# Nanobody variants against a PAAR motif protein

The starting design was a nanobody that sat against its target, a PAAR motif protein, almost entirely through its CDR3 loop. The structures and effects described here were all computed, and none comes from a measurement.

Target sequence: MTQYPHDLYVVSNTEGGTDPETGFPIPSEPTEVFHCKCRERAAGPGNIIAKESGEVVNYSSKVVMPNGTAKIPANTKIIIKNGDEVILSGDVIRFSDAPQLHCRLWV

Starting nanobody: QVQLVESGGGLVQAGGSLRLSCAASGSSSDIYNVGWYRQAPGKQRELVAAIAYLGTTKYADSVKGRFTISRGNAKNTVYLQMNSLSVEDTAVYYCAAVLIPGYDDDFGEEDFDYWGQGTQVTVSS

Modelled complex:
Amino acid sequence: MTQYPHDLYVVSNTEGGTDPETGFPIPSEPTEVFHCKCRERAAGPGNIIAKESGEVVNYSSKVVMPNGTAKIPANTKIIIKNGDEVILSGDVIRFSDAPQLHCRLWV
Amino acid sequence: QVQLVESGGGLVQAGGSLRLSCAASGSSSDIYNVGWYRQAPGKQRELVAAIAYLGTTKYADSVKGRFTISRGNAKNTVYLQMNSLSVEDTAVYYCAAVLIPGYDDDFGEEDFDYWGQGTQVTVSS
């Protein structure tokens, strides 16, 4: 039912290994891994949600994703793009995989 | 598993009234945003009335002054009082709800996670 024009990426670090001269870790580099199509929408009034812990927090965006999308844990850093343009960067507050229509998350 | 159960539909003469109920079964939590939608044959489904957890209501222009959405005493129940019914109100009526705690006033179809099976309302002239 809902068109998904945006691309959601999970941001993770790639191990840089160990510097053979010093023995210290080489700093890891962030990578973006495509996760799913989605639709991002900026928050309107009443932008408060309960975390799974019960803590009530503000969110800046609501995101819908196709039903069956793999769960994205809370505190995961994500990037959402419209074509080449980054339209959202932030940490996931909550993910819901309601079975009838779509998955949702809040940032 | 949570289900939404609509009741109170049926056949009524024009000018009459019906009260629809929507209850979340198997849930121990409150229902948050709730919307009533309807779909007549050959038409798109449309929002009729909605109520937010904090009490904001919204009505389609075609039902303002005739329909009233309200919460029941139980936190898992919502009602739609439909007065002054006309043949144009004939449709299948669906309840939709959010069970995740939230305080927004968003009543688009994409904002609801759970939908009932629908209850038929038929208004005869």
């Amino acid at each position: 039912m809902t068109q998904y024009p945006h691309d959601l990426y999970v941001v993770s670090n790639t191990e840089g290994g160990t510097d053979p001269e010093t023995g210290f870790p080489i700093p890891s580099e962030p990578t973006e891994v495509f996760h799913c199509k989605c639709r991002e929408r900026a928050a309107g009034p009443g932008n408060i949600i309960a975390k799974e812990s019960g803590e009530v927090v503000n969110y800046s965006s609501k995101v819908v994703m196709p039903n069956g999308t793999a769960k994205i844990p809370a505190n995961t850093k994500i990037i959402i793009k419209n074509g080449d343009e980054v339209i959202l960067s932030g940490d996931v507050i909550r993910f819901s995989d309601a079975p009838q229509l779509h998955c949702r998350l809040w940032v | 598993q949570v289900q939404l159960v609509e009741s109170g539909g049926g056949l009524v003469q024009a000018g009459g009234s019906l009260r629809l109920s929507c209850a979340a079964s198997g849930s121990s939590s409150d229902i948050y945003n709730v919307g009533w939608y309807r779909q007549a044959p050959g038409k798109q489904r449309e929002l009729v009335a909605a109520i937010a957890y904090l009490g904001t209501t919204k009505y389609a222009d075609s039902v303002k002054g005739r329909f009233t959405i309200s919460r029941g005493n139980a936190k898992n129940t919502v009602y739609l009082q439909m007065n002054s019914l006309s043949v144009e109100d004939t449709a299948v009526y669906y309840c939709a709800a959010v069970l995740i705690p939230g305080y927004d006033d968003d009543f688009g179809e994409e904002d609801f996670d759970y939908w009932g099976q629908g209850t038929q309302v038929t208004v005869s002239s």

Numbering is sequential along each chain. At the beginning of the loop, binder Ile100 lay against target Ile49, Arg94 and Trp106, while binder Pro101 and Tyr103 met target Ala50 and Ile48, respectively. Further along, binder Asp104, Asp106, Glu110, Asp111 and Asp113 formed salt bridges with a basic patch made of target Arg41, Lys62 and Arg104. This design served as the first lead.

1. Binder Asp106, which formed a salt bridge with target Lys62, was changed to Gly. Predicted affinity was far lower, and the starting design was kept. No reliable pose emerged, perhaps because glycine both removed a charge pair and loosened the loop.

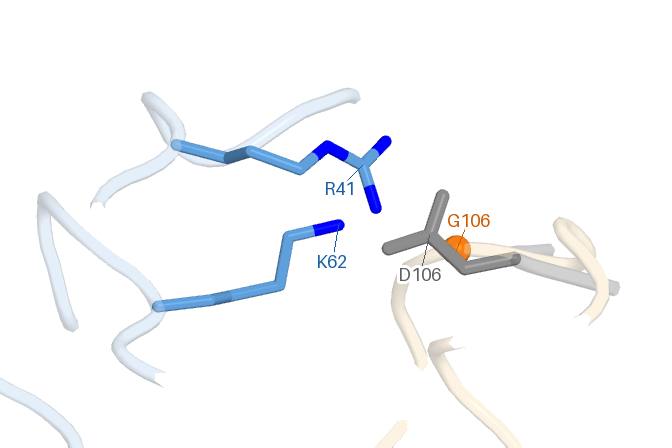
Asp106 to Gly beside target Arg41 and Lys62, with the old side chain in gray, the new residue in orange and the target's residues in blue. These views use one predicted model apiece and draw its polar contacts as dashes; a bond that most other predictions lack is treated as absent in the text.

2. This variant combined Asp111 to Trp with Phe112 to Ile. The aspartate had paired with target Arg41 and Lys62, while the phenylalanine only grazed target His102. The calculation disfavored the variant and could not place it with confidence. A bulky neutral ring probably suited the basic patch poorly, though the two effects were not separated.

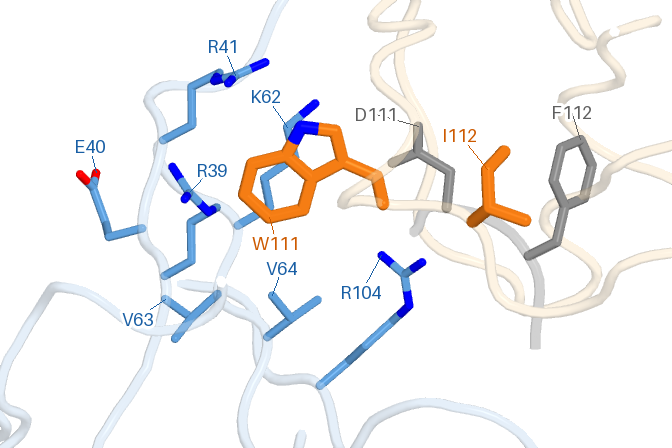
Asp111 to Trp and Phe112 to Ile, with target residues including Arg41, Lys62 and Arg104.

3. Leu99 to Val and Gly108 to Glu altered two binder residues that had no lasting contact with the target. Computed binding went up, and this variant became the current lead. Val99 still made no consistent contact, but Glu108 rested against target Arg41. Binder Asp106 gained a hydrogen bond to target Tyr59, and binder Asp111 a salt bridge to target Arg104. Either substitution may have helped the loop settle.

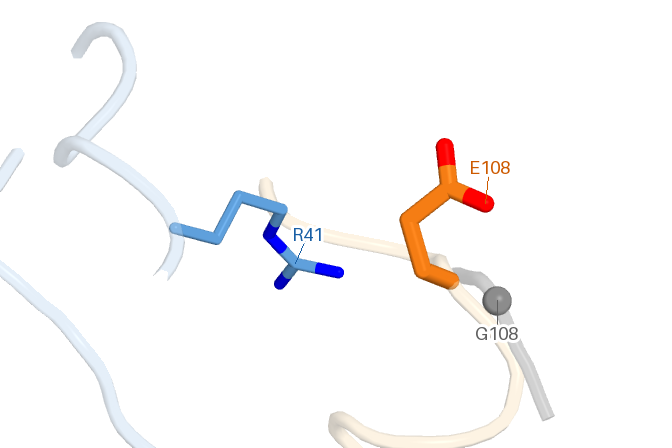
Gly108 to Glu beside target Arg41.

4. Glu110 to Asp was paired with Asp113 to Ile. Glu110 had formed a salt bridge with target Arg41 and touched Val64; Asp113 had paired with target Arg104 and contacted Pro99 and Gln100. The variant was predicted to bind far more weakly than the current lead. Its pose was uncertain, and disturbing either salt bridge could have been responsible.

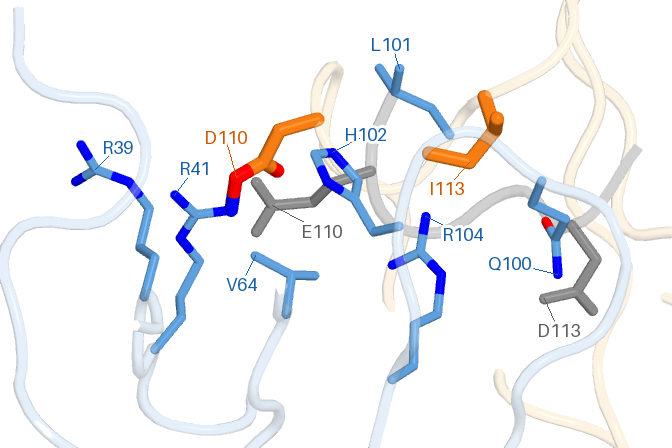
Glu110 to Asp and Asp113 to Ile near target Arg41, Val64, Gln100 and Arg104.

5. Glu110 to Asp was next made alone, shortening the side chain that met target Arg41 and Val64. Predicted affinity was much higher, making this the current lead. Asp110 gave up Arg41, kept its contacts with target Val64 and His102, and gained a hydrogen bond to target Thr2. Elsewhere, binder Tyr103 and Asp104 gained hydrogen bonds to target Tyr59 and Gly44, respectively, while binder Ile100 lost some packing. The shorter acid may have let the whole loop seat better. The comparison also pointed to Asp113 to Ile as the damaging part of variant 4.

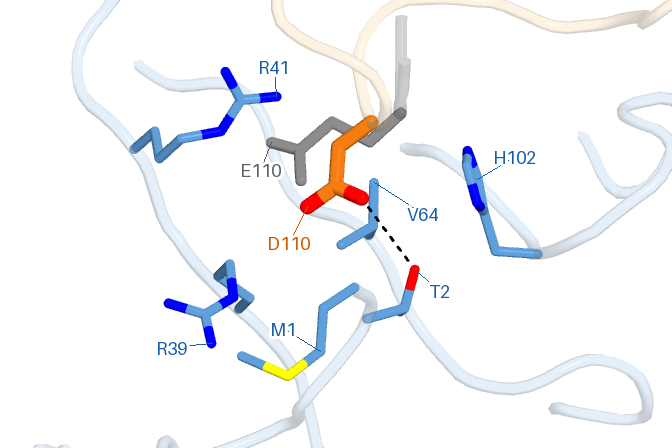
Glu110 to Asp among target Thr2, Arg41, Val64 and His102.

6. Tyr103 to Lys replaced a residue that lay against target Ile48 and made a backbone hydrogen bond with target Tyr59. Computed binding went down sharply. Lys103 made backbone bonds to target Asn47 and Ile48 and touched Gly46, but the Ile48 packing and the Tyr59 bond were gone. An aromatic ring probably covered this nonpolar spot better, and a positive charge may have been unwelcome near the basic patch.

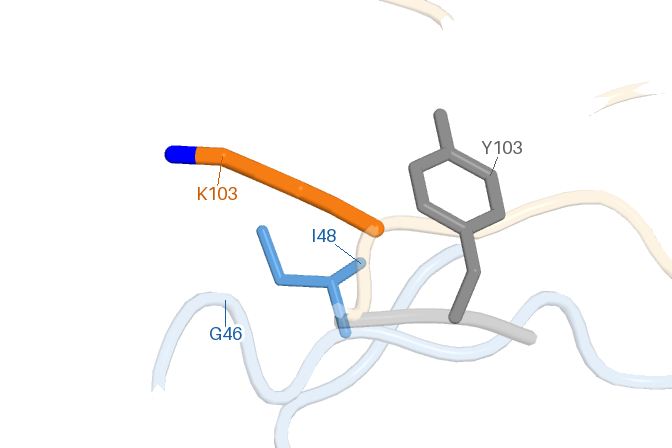
Tyr103 to Lys near target Gly46 and Ile48, with the old binder overlaid on the new pose.

7. Binder Glu108, which leaned on target Arg41, was changed to His. Predicted affinity was essentially unchanged, so Glu108 stayed. Histidine made the same contact, suggesting that a negative charge was not needed here.

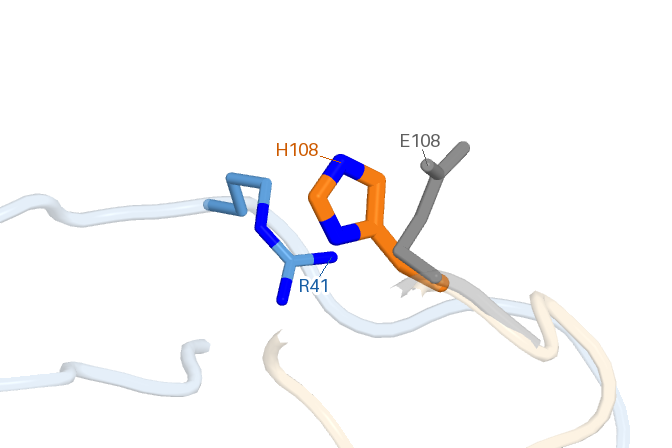
Glu108 to His beside target Arg41.

8. Gly102 to Glu came with Asp106 to Ile. The glycine had only brushed target Ile48, Ile49, Arg104 and Trp106, and the aspartate had paired with target Lys62. The calculation strongly disfavored the combination. Glu102 gained a salt bridge to target Arg104 and a hydrogen bond to Tyr59, but Ile106 could not keep the charge pair, and binder Tyr103 lost its packing against target Ile48. The new contacts apparently did not repay those losses, though neither substitution was tested alone.

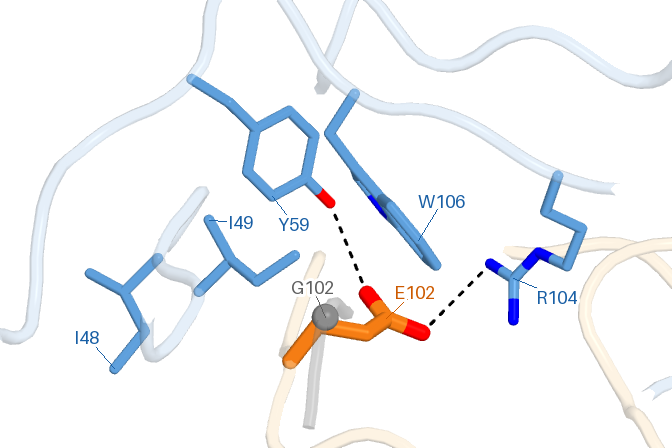
Gly102 to Glu among target Ile48, Ile49, Tyr59, Arg104 and Trp106.

9. Asp111 to Gln put a neutral amide where an acid had bridged target Arg41 and Lys62. Much weaker binding was predicted. Gln111 hydrogen-bonded to Lys62, and binder Asp106 and Asp110 took up salt bridges with Arg41. That this did not compensate suggests the charge was needed at position 111 itself.

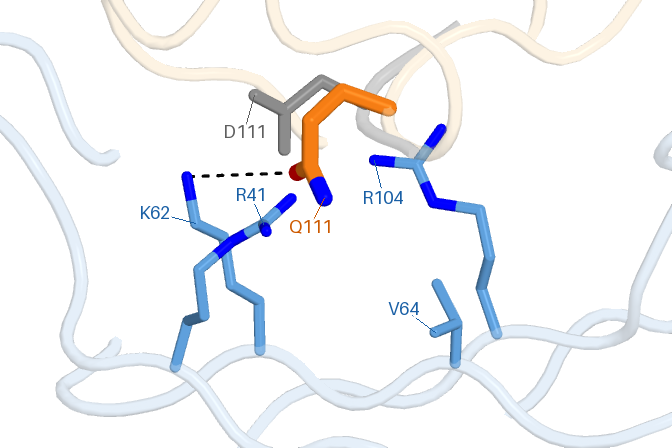
Asp111 to Gln with target Arg41, Lys62, Val64 and Arg104.

10. Asp104 to Ile and Asp105 to Tyr were made together. Asp104 had hydrogen-bonded to target Gly44 and Tyr59 and paired with Lys62, while Asp105 had held target Pro45 through packing and a backbone bond. Predicted affinity fell far below that of the current lead, and no dependable pose was found. Removing neighboring acids probably broke up this polar network.

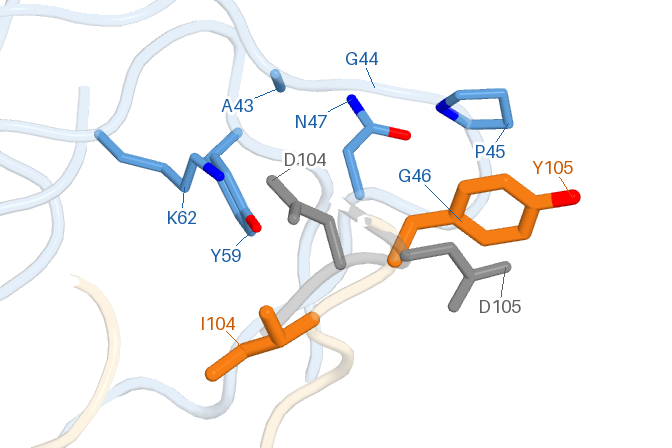
Asp104 to Ile and Asp105 to Tyr near target Gly44, Pro45, Tyr59 and Lys62.

11. Asp104 to Thr changed only the residue linking target Gly44, Tyr59 and Lys62. Computed binding dropped steeply, with no trustworthy placement. Threonine can form hydrogen bonds, but its branched, uncharged side chain was likely a poor substitute for a carboxylate.

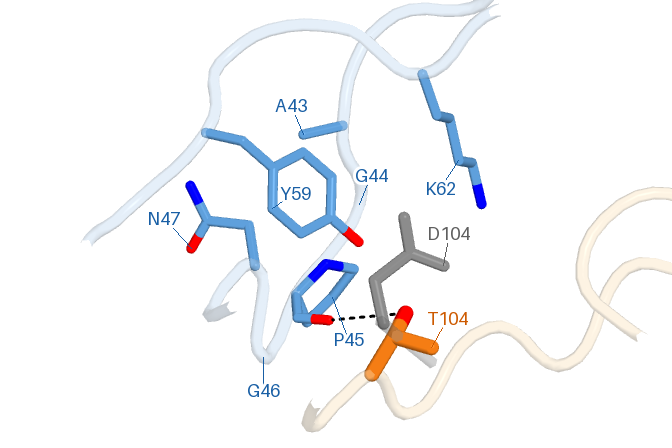
Asp104 to Thr among target Gly44, Asn47, Tyr59 and Lys62.

12. Asp105 to Ile and Asp106 to Tyr replaced the partners of target Pro45 and Lys62, respectively. This variant was heavily disfavored by the calculation, and its binding geometry remained unresolved. Loss of the Asp106 salt bridge would fit variant 1, although position 105 may also have contributed.

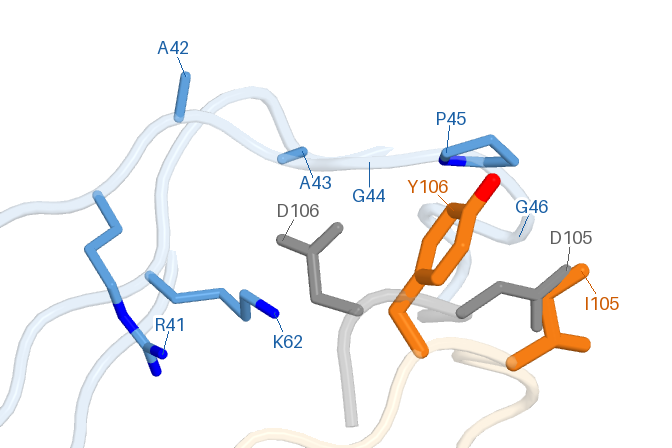
Asp105 to Ile and Asp106 to Tyr near target Arg41, Pro45 and Lys62.

13. Pro101 to Val was combined with Asp105 to Val. The proline had rested on target Ala50 and Arg94, with a backbone bond to Ala50, and the aspartate on target Pro45. Predicted affinity was much lower, and the nanobody could not be reliably positioned. Both original residues may have helped shape the backbone for hydrogen bonding, but their separate roles remained unknown.

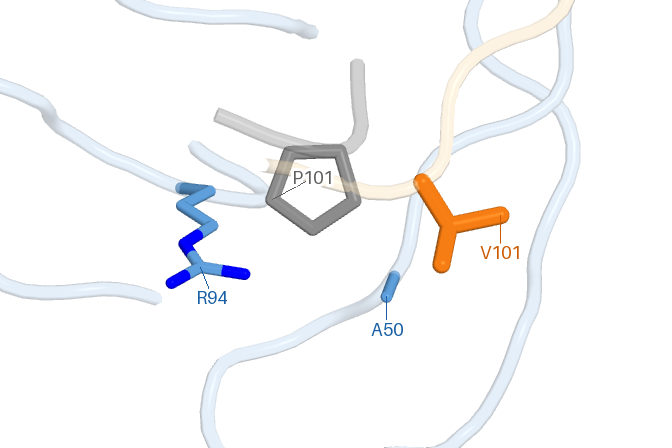
Pro101 to Val beside target Ala50 and Arg94.

14. Glu109 to Ile changed a binder residue with no persistent target contact. Computed binding stayed about level, and the current lead was retained. Ile109 likewise found no steady partner, and binder Glu108 lost its contact with target Arg41, apparently at little cost.

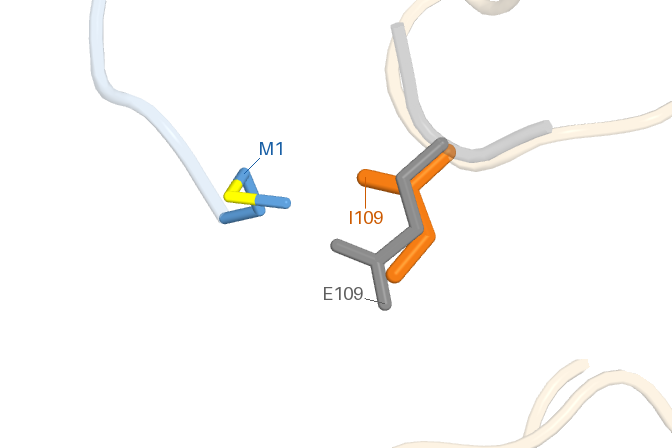
Glu109 to Ile, shown with target Met1.

15. Asp104 to Asn exchanged the acid facing target Gly44, Tyr59 and Lys62 for an amide. The variant was predicted to bind far more weakly and gave no convincing pose. Because asparagine is nearly the same size and shape, this suggested that the carboxylate itself mattered.

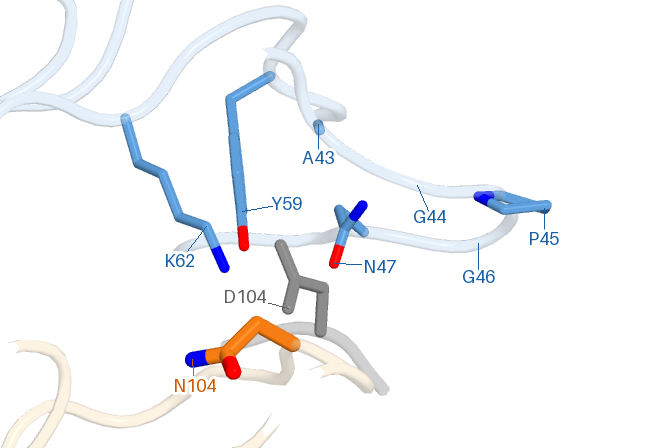
Asp104 to Asn among target Gly44, Asn47, Tyr59 and Lys62.

16. Tyr103 to Val and Asp104 to Ser altered the residue lying on target Ile48 and its neighbor, which engaged target Gly44, Tyr59 and Lys62. Computed binding went down by a large margin. Val103 still met Ile48, and binder Glu108 gained a salt bridge to target Arg41, but Ser104 kept only a hydrogen bond to Tyr59. The missing carboxylate was again a plausible cause, possibly along with the lost ring.

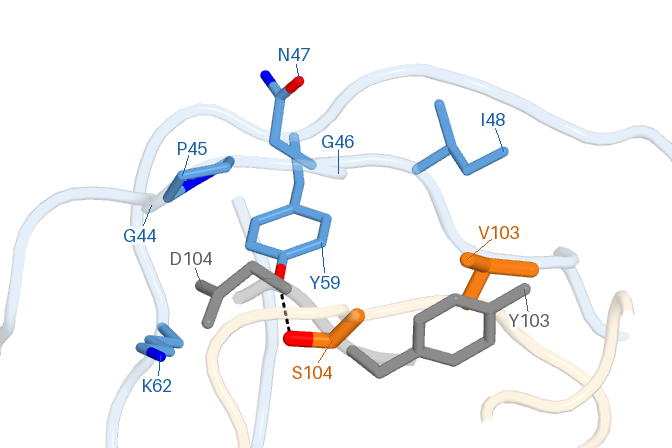
Tyr103 to Val and Asp104 to Ser near target Gly44, Ile48, Tyr59 and Lys62.

The best design overall was variant 5, which carried Leu99 to Val, Gly108 to Glu and Glu110 to Asp. It was predicted to bind far more tightly than the starting design, with a confidently modelled interface.

Final nanobody: QVQLVESGGGLVQAGGSLRLSCAASGSSSDIYNVGWYRQAPGKQRELVAAIAYLGTTKYADSVKGRFTISRGNAKNTVYLQMNSLSVEDTAVYYCAAVVIPGYDDDFEEDDFDYWGQGTQVTVSS

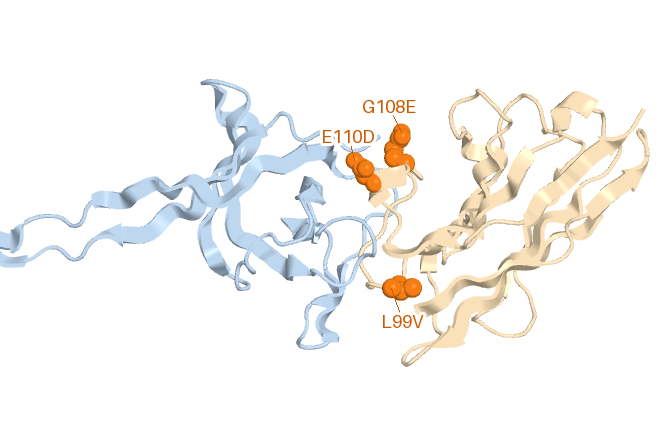
The whole final complex, with the target in pale blue, the binder in pale orange and the side chains that differ from the start as orange spheres.

Against this target, the predictions favor a CDR3 with precisely placed acids. Single substitutions support aspartate at binder positions 104, 106 and 111, all facing target Lys62, with Asp111 also reaching Arg41. Comparing variants 4 and 5 supports Asp113 opposite target Arg104, and at binder position 110 aspartate is strongly preferred to glutamate. Tyrosine is favored over lysine at 103, against target Ile48. Binder Ile100, Pro101 and Asp105 supply further packing, although their individual importance was not isolated, while positions 108 and 109 each tolerated losing their charge. The calculations argue against neutralizing the acids that face the basic patch, even with similar polar side chains, and against trading their salt bridges for extra contacts elsewhere.